# Substitutions in a minibinder against ribosomal protein uS5

The surface covered by the binder centred on an exposed β-strand, with neighbouring helices contributing nonpolar patches and charged side chains lying around the rim. It belonged to the target, small ribosomal subunit protein uS5 from Karelsulcia muelleri. All structures and binding outcomes described here were computed, and none was measured.

Target sequence: MTVLKKNEKIKLELKEKLVMVNRVCKVTKGRRYFSFTALVIKGDENGVVGYGFGKAKEAQDAIYKAGEKAKKKLLKINIIKGGTIPHEQEAKYCGARVFICPASEGTGIIAGGAVRSVLEAVGLTNVLSKSKGSSNKINCIKATILALSKLRTVNTIALERGISISKILIG

Starting binder, 64 residues: QEDNFFIFDDYTEEEIERQLRNMYKQTGDIEEFSSLAKLIAKYLSPKQRKLYMKIYRKVLKEIQ

In silico complex, binder last:
């Protein structure tokens, strides 16, 4: 997994998925004030994904801010042949536990809506998932992103050691 | 939870209707409800948007 540099992020064709909008009511001095929060996932369906939260008086502004924050922390994973991941991975966020597992061609994405949003945005087409613990959908999304960030590739190991991928595979 | 309007492409008709009725209840204003529903619809797939808008129109008729 590789974190993208700023100028590399600008050149990507990122698709935006609005996952959640929330209307927040604040009562102060006997008056009601409203604002919106939004959660946006951005991904290129080719291994790049990120998410962001935004808050604003208008829903559209909250969505815009969320999208801008999503662009600041993008993750890159290697989608292997067959549209899947290289190994099983689990991650936990605030009691939500998400487990993702490789799947063969034709399986599709087996996930609840929250986890599915992330997996689709990153471009996976064959993956199994299981949610455990808390069913909080926002925390499930965060756990899924965290699980993706923990996926290991030979490329990551090579970069850390400054050696070629073929050298690692040979020994 | 009931305060969050999740936008998932695999929602059933029942889930969509429950979300839309909750949205109206929270906004309490038919114009704010309509504006928010239409905004959310823009982010759905064409297939899910068609279903969402069908149910939106049903709910709108019932609350008017």
């Amino acid at each position: 997994m590789t974190v993208l540099k700023k100028n590399e992020k600008i050149k990507l064709e990122l698709k935006e998925k609005l996952v959640m909008v929330n209307r927040v009511c604040k009562v102060t001095k006997g008056r009601r004030y409203f604002s919106f929060t939004a959660l946006v996932i951005k991904g290129d369906e080719n291994g790049v994904v990120g998410y962001g939260f935004g808050k604003a008086k208008e829903a559209q502004d909250a969505i815009y801010k969320a999208g801008e924050k999503a662009k600041k922390k993008l993750l890159k994973i290697n989608i292997i042949k067959g549209g899947t991941i290289p190994h099983e991975q689990e991650a936990k966020y605030c009691g939500a536990r998400v487990f993702i597992c490789p799947a063969s061609e034709g399986t599709g994405i087996i996930a609840g809506g929250a986890v599915r949003s992330v997996l689709e945005a990153v471009g996976l087409t064959n993956v199994l998932s299981k949610s455990k613990g808390s069913s909080n959908k926002i925390n499930c999304i965060k756990a899924t992103i965290l699980a993706l960030s923990k996926l290991r590739t030979v490329n990551t190991i090579a970069l850390e050691r400054g050696i070629s991928i073929s050298k690692i595979l040979i020994g | 939870q009931e305060d969050n309007f999740f936008i998932f492409d695999d929602y059933t008709e029942e889930e969509i209707e429950r979300q839309l009725r909750n949205m109206y209840k929270q906004t309490g204003d038919i114009e704010e409800f309509s504006s928010l529903a239409k905004l959310i619809a823009k982010y759905l797939s064409p297939k899910q948007r068609k279903l969402y808008m069908k149910i939106y129109r049903k709910v709108l008729k019932e609350i008017q």

The binder's N-terminal loop ran along that strand, with F5 and I7 making backbone hydrogen bonds to target V21 and V19, respectively. Binder F6 and F8 reached toward target K137 and its surroundings. From the binder's second helix, L39 and Y43 rested against the patch around target I63, while E32 formed a salt bridge with target R23. Each variant was made from, and compared with, the incumbent, meaning the best design up to that point.

## F5H and I7D

Together, F5H and I7D made predicted binding much weaker. Besides their backbone hydrogen bonds, F5 had covered target V21, and I7 had lain against target L18, V19 and M20. The variant could not be placed reliably. Polar groups probably suited this greasy stretch poorly, although neither substitution could be blamed alone.

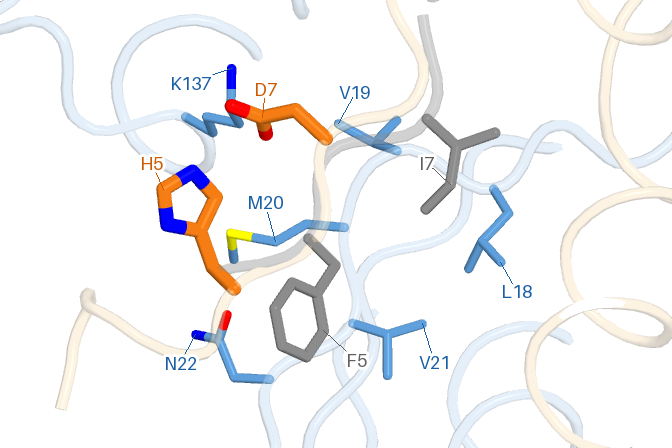
F5H and I7D beside target L18 through N22 and K137, with old side chains in gray, new ones in orange and target residues in blue. Here and below, any dashes link polar atoms that lie close in one sampled model; the text goes by what most predictions agree on, which may be fewer bonds.

## T27D

T27D left predicted binding essentially unchanged and was not kept. The threonine, in the binder's first helix, had only grazed target R23, whereas aspartate formed a salt bridge with it. The cost of stripping water from the charges may have cancelled their attraction.

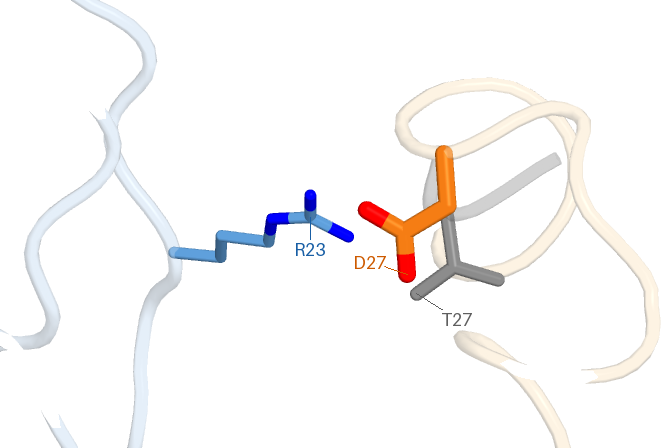
T27D next to target R23.

## T27L

With T27L, predicted binding was stronger, and this variant became the incumbent. Leucine settled against target R23, although binder I7 lost its packing with target V19. Arginine offers a hydrocarbon stem as well as a charge, and covering it was apparently worth more here than adding a salt bridge.

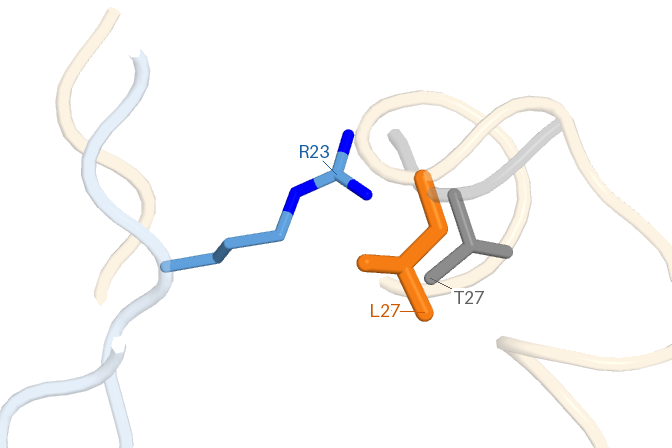
T27L alongside target R23.

## L39K

Predicted binding fell sharply with L39K, which was discarded. Leucine had sat against A59, Q60 and I63 on a target helix, and with lysine no dependable binding arrangement emerged. The likely problem was a charge pushed into a close, largely nonpolar contact.

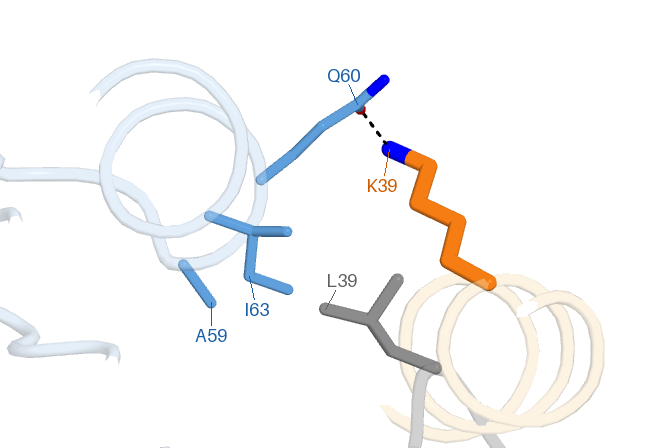
L39K with target A59, Q60 and I63.

## E32W

E32W weakened predicted binding, so the glutamate stayed. Its salt bridge to target R23 disappeared, and tryptophan found no lasting contact in exchange. This position seemed to serve the arginine better through charge than through bulk.

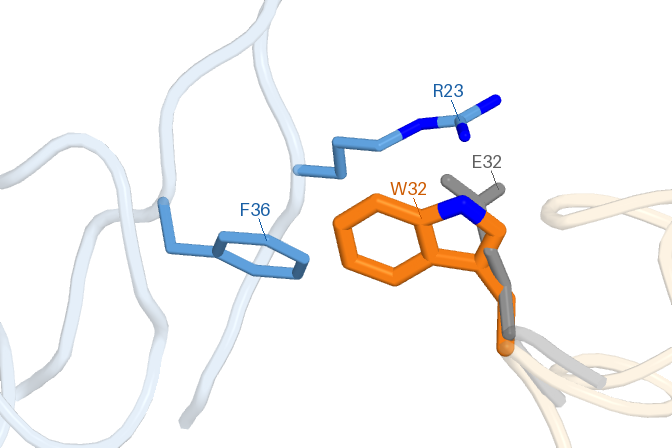
E32W near target R23 and F36.

## L36Y

The L36Y variant had far weaker predicted binding and was dropped. Leucine had only brushed target V21, F36 and A59, yet tyrosine left the binder without a convincing placement. Those light contacts did not explain so large a loss; perhaps the bigger, rigid side chain had no room beneath the binder's second helix.

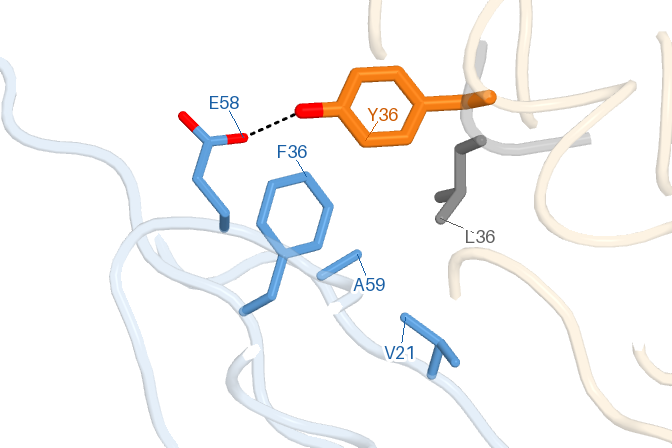
L36Y among target V21, F36, E58 and A59.

## F6L

F6L gave weaker predicted binding and was not adopted. Phenylalanine had touched target M20, K137 and I138, and leucine kept the first two while trading I138 for V19. Elsewhere, binder N4 lost a hydrogen bond to target N22, and binder D10 lost a salt bridge to target R116. The ring may therefore have helped to seat the surrounding loop.

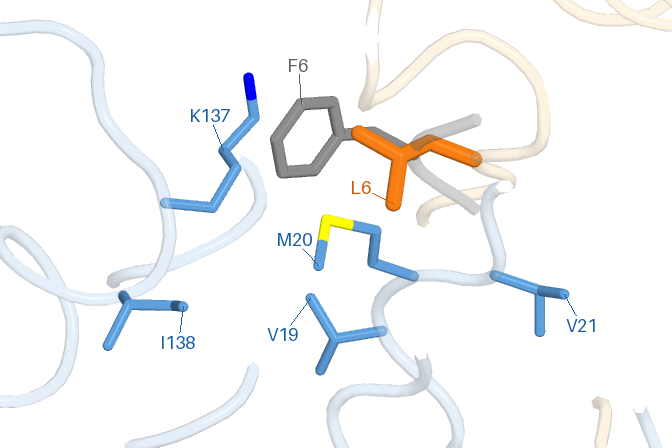
F6L with target V19, M20, V21, K137 and I138.

## F5I and F6A

Predicted binding was weaker when F5I was combined with F6A, and the incumbent stood. Isoleucine preserved the backbone hydrogen bond to target V21 but not the packing against it. Alanine still met target K137 but no longer reached M20 or I138. Backbone pairing apparently could not make up for the lost aromatic surface, though each substitution's share was unresolved.

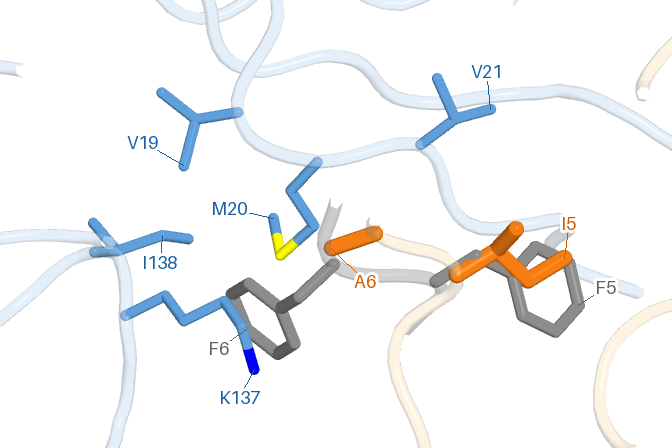
F5I and F6A opposite target V19 through V21, K137 and I138.

## F6Y and S45K

The pair F6Y and S45K strengthened predicted binding, and both were carried forward. Tyrosine held a ring against target M20 and K137 while giving up I138. In a binder loop where S45 had lacked a stable partner, lysine formed a salt bridge with target E120. Binder I7 also gained packing against target V19 and M20. The benefit could have come from the new charge pair, a better-seated N-terminal loop, or both.

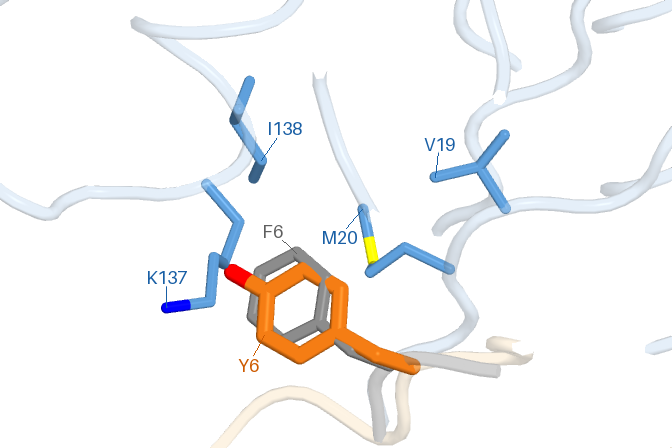
F6Y beside target V19, M20, K137 and I138.

## I40K

I40K greatly weakened predicted binding and was rejected. Isoleucine had leaned on target V21 from the binder's second helix, whereas the lysine variant had no well-defined bound position. Burying a charge beside valine was probably costly, and it may also have disturbed the binder's own packing.

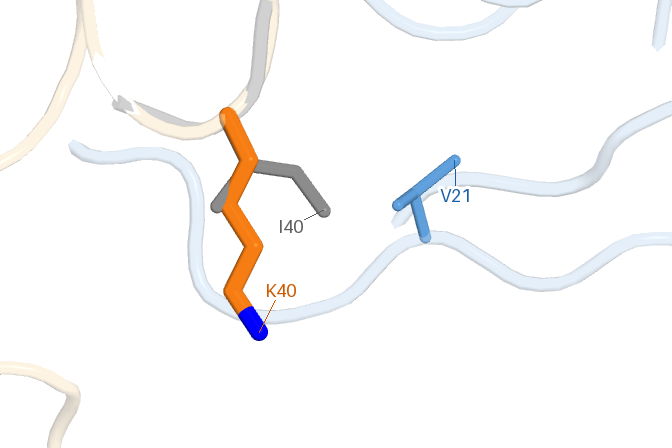
I40K near target V21, with the variant laid onto the earlier design's pose.

## F8Y and L27Y

With F8Y and L27Y, predicted binding was much weaker, and neither was retained. Y8 stayed against target V19, G113 and A114 but lost K137. Y27 kept target R23 and added F36, while binder L36 lost its packing on that same ring. These modest shifts did not readily explain the size of the drop. A poorly accommodated hydroxyl at position 8 and crowding at position 27 were both plausible.

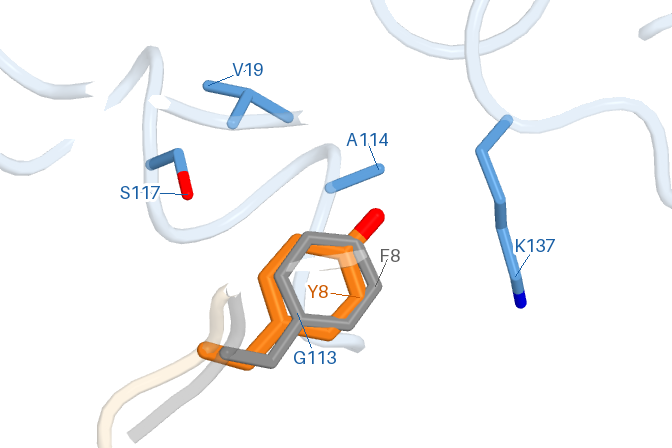
F8Y with target V19, G113, A114, S117 and K137.

## F5W

F5W produced stronger predicted binding and joined the incumbent. Tryptophan preserved both the backbone hydrogen bond and the packing with target V21, and extended to target R23. Binder L27 gained contact with target F36. In exchange, binder Q26 lost its backbone hydrogen bond to target R23, and binder L36 and I40 lost their packing on target F36 and V21, respectively. The broader ring's coverage seemingly outweighed those losses.

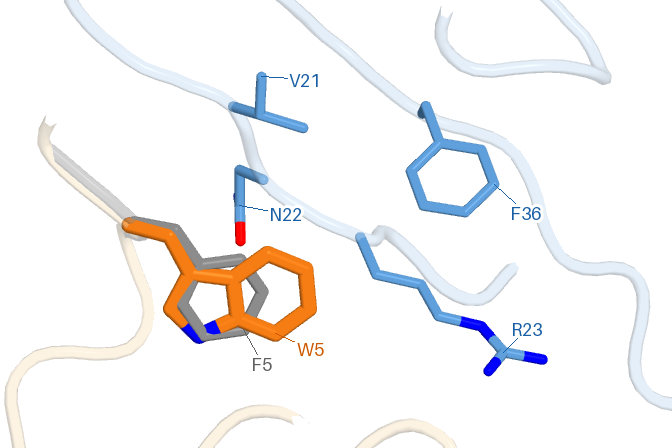
F5W alongside target V21, N22, R23 and F36.

## N4P and W5F

Combining N4P with the reversion W5F left predicted binding about level, so the incumbent remained. Proline lay against target M20 and N22, as asparagine had, but without the hydrogen bond to N22. Phenylalanine kept its hold on target V21 and gave up R23, to which binder Q26 regained its backbone hydrogen bond. Since tryptophan had helped on its own, the tie hinted that proline compensated for its removal.

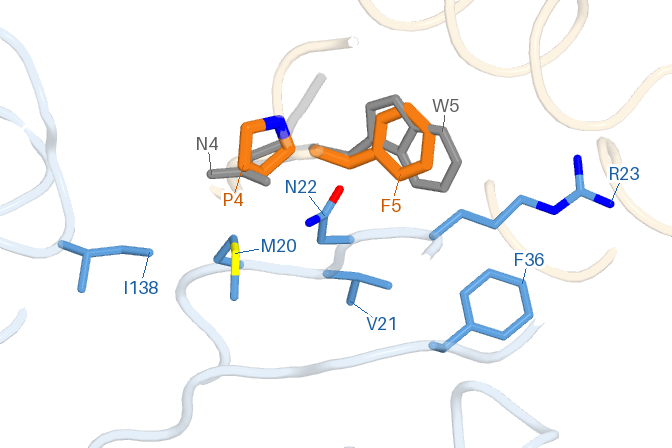
N4P and W5F with target M20 through R23, F36 and I138.

## N4P and I7V

Predicted binding became stronger with N4P and I7V, making this variant the incumbent. Proline again kept the packing on target M20 and N22 without the hydrogen bond. Valine retained contact with target L18 and V19, including the backbone bond to V19, but no longer reached M20. A gain despite lost contacts suggested a conformational effect: proline restricts the backbone, and valine suits an extended chain. Neither substitution was tested alone.

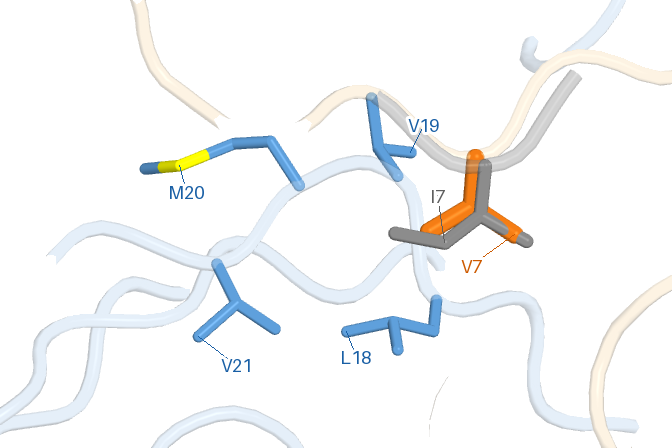
I7V against target L18, V19, M20 and V21.

## Y6R and F8E

Y6R with F8E made predicted binding far weaker, and both were discarded. Arginine lost target M20 and, while still touching target K137, brought like charges together. Glutamate formed a salt bridge with that lysine but abandoned the packing on target G113 and A114. Binder D9 also lost its salt bridge to target K17. The new charge pair probably could not repay the repulsion and the loss of both rings.

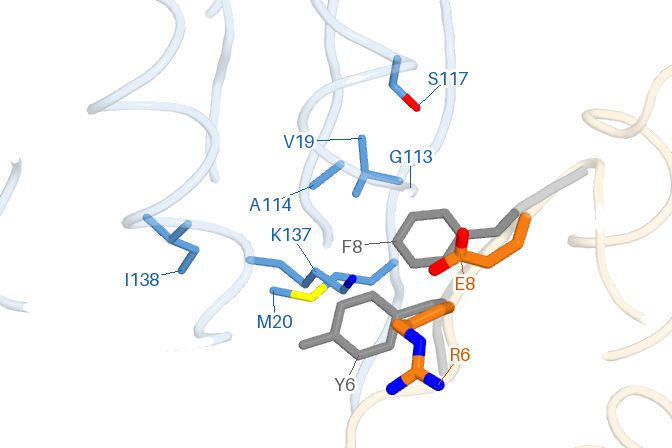
Y6R and F8E near target M20, G113, A114 and K137.

## E2G

E2G made no appreciable difference to predicted binding and was not carried forward. Glutamate had made no persistent target contact, and glycine merely skimmed target N22, consistent with a position peripheral to the interface.

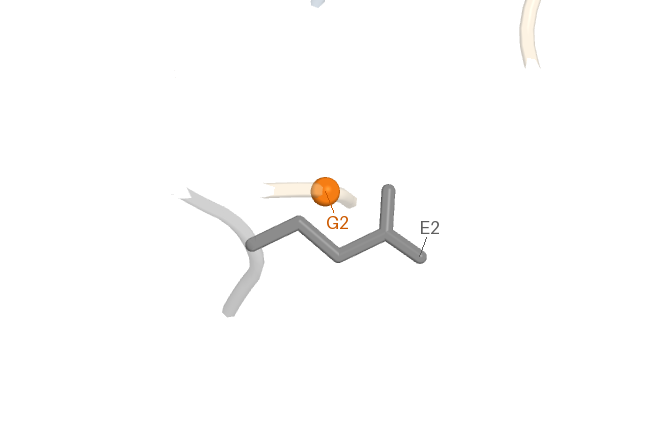
E2G, with no target residue close enough to be drawn.

## L36Y and Y43I

Much weaker predicted binding followed from L36Y with Y43I, leaving the incumbent in place. L36 had lightly touched target V21, F36 and A59, and Y43 had spanned target L18 and I63. No trustworthy bound arrangement was found for the variant. L36Y alone had been similarly damaging in an earlier design, so little could be concluded about Y43I.

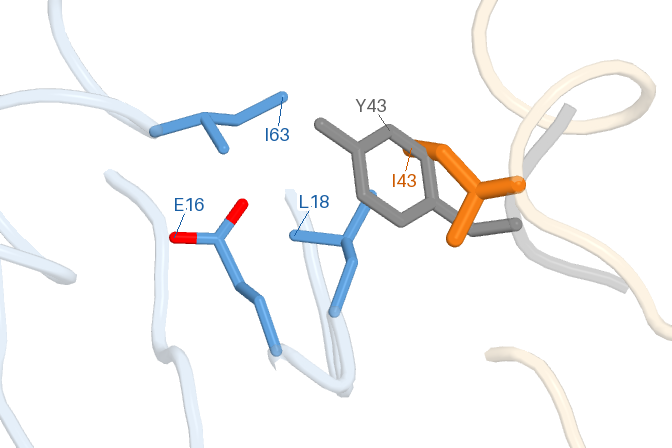
Y43I beside target E16, L18 and I63, with the variant laid onto the earlier design's pose.

## The design with N4P, F5W, F6Y, I7V, T27L and S45K

The best design overall carried these six substitutions. Its predicted binding was much stronger than that of the starting binder, and its interface was modelled with confidence.

Final binder: QEDPWYVFDDYTEEEIERQLRNMYKQLGDIEEFSSLAKLIAKYLKPKQRKLYMKIYRKVLKEIQ

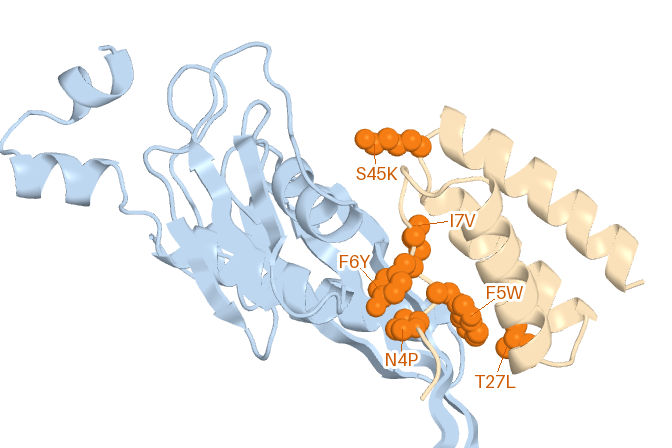
The whole final complex, with the target in pale blue, the binder in pale orange and side chains that differ from the start as orange spheres.

## What this target wants from a binder

The predictions favored a binder loop paired through its backbone with target V19 and V21 and covering the strand with largely nonpolar side chains. That meant tryptophan at binder position 5, an aromatic ring at 6, a branched hydrophobic residue at 7 and phenylalanine at 8, with proline at 4 a likely help.

On the binder's helices, the favored arrangement met target R23 with both leucine at 27 and glutamate at 32. It retained aliphatic residues at 36, 39 and 40, along with tyrosine at 43. At the rim, binder D9 and K45 paired with target K17 and E120, although neither bridge was tested in isolation.

The predictions disfavored lysine at binder position 39 or 40, tyrosine at 36, tyrosines at 8 and 27 together, and combinations that put charges into positions 6 through 8. A new salt bridge did not by itself ensure stronger predicted binding, and charge appeared best placed around the edge of a closely fitted nonpolar centre.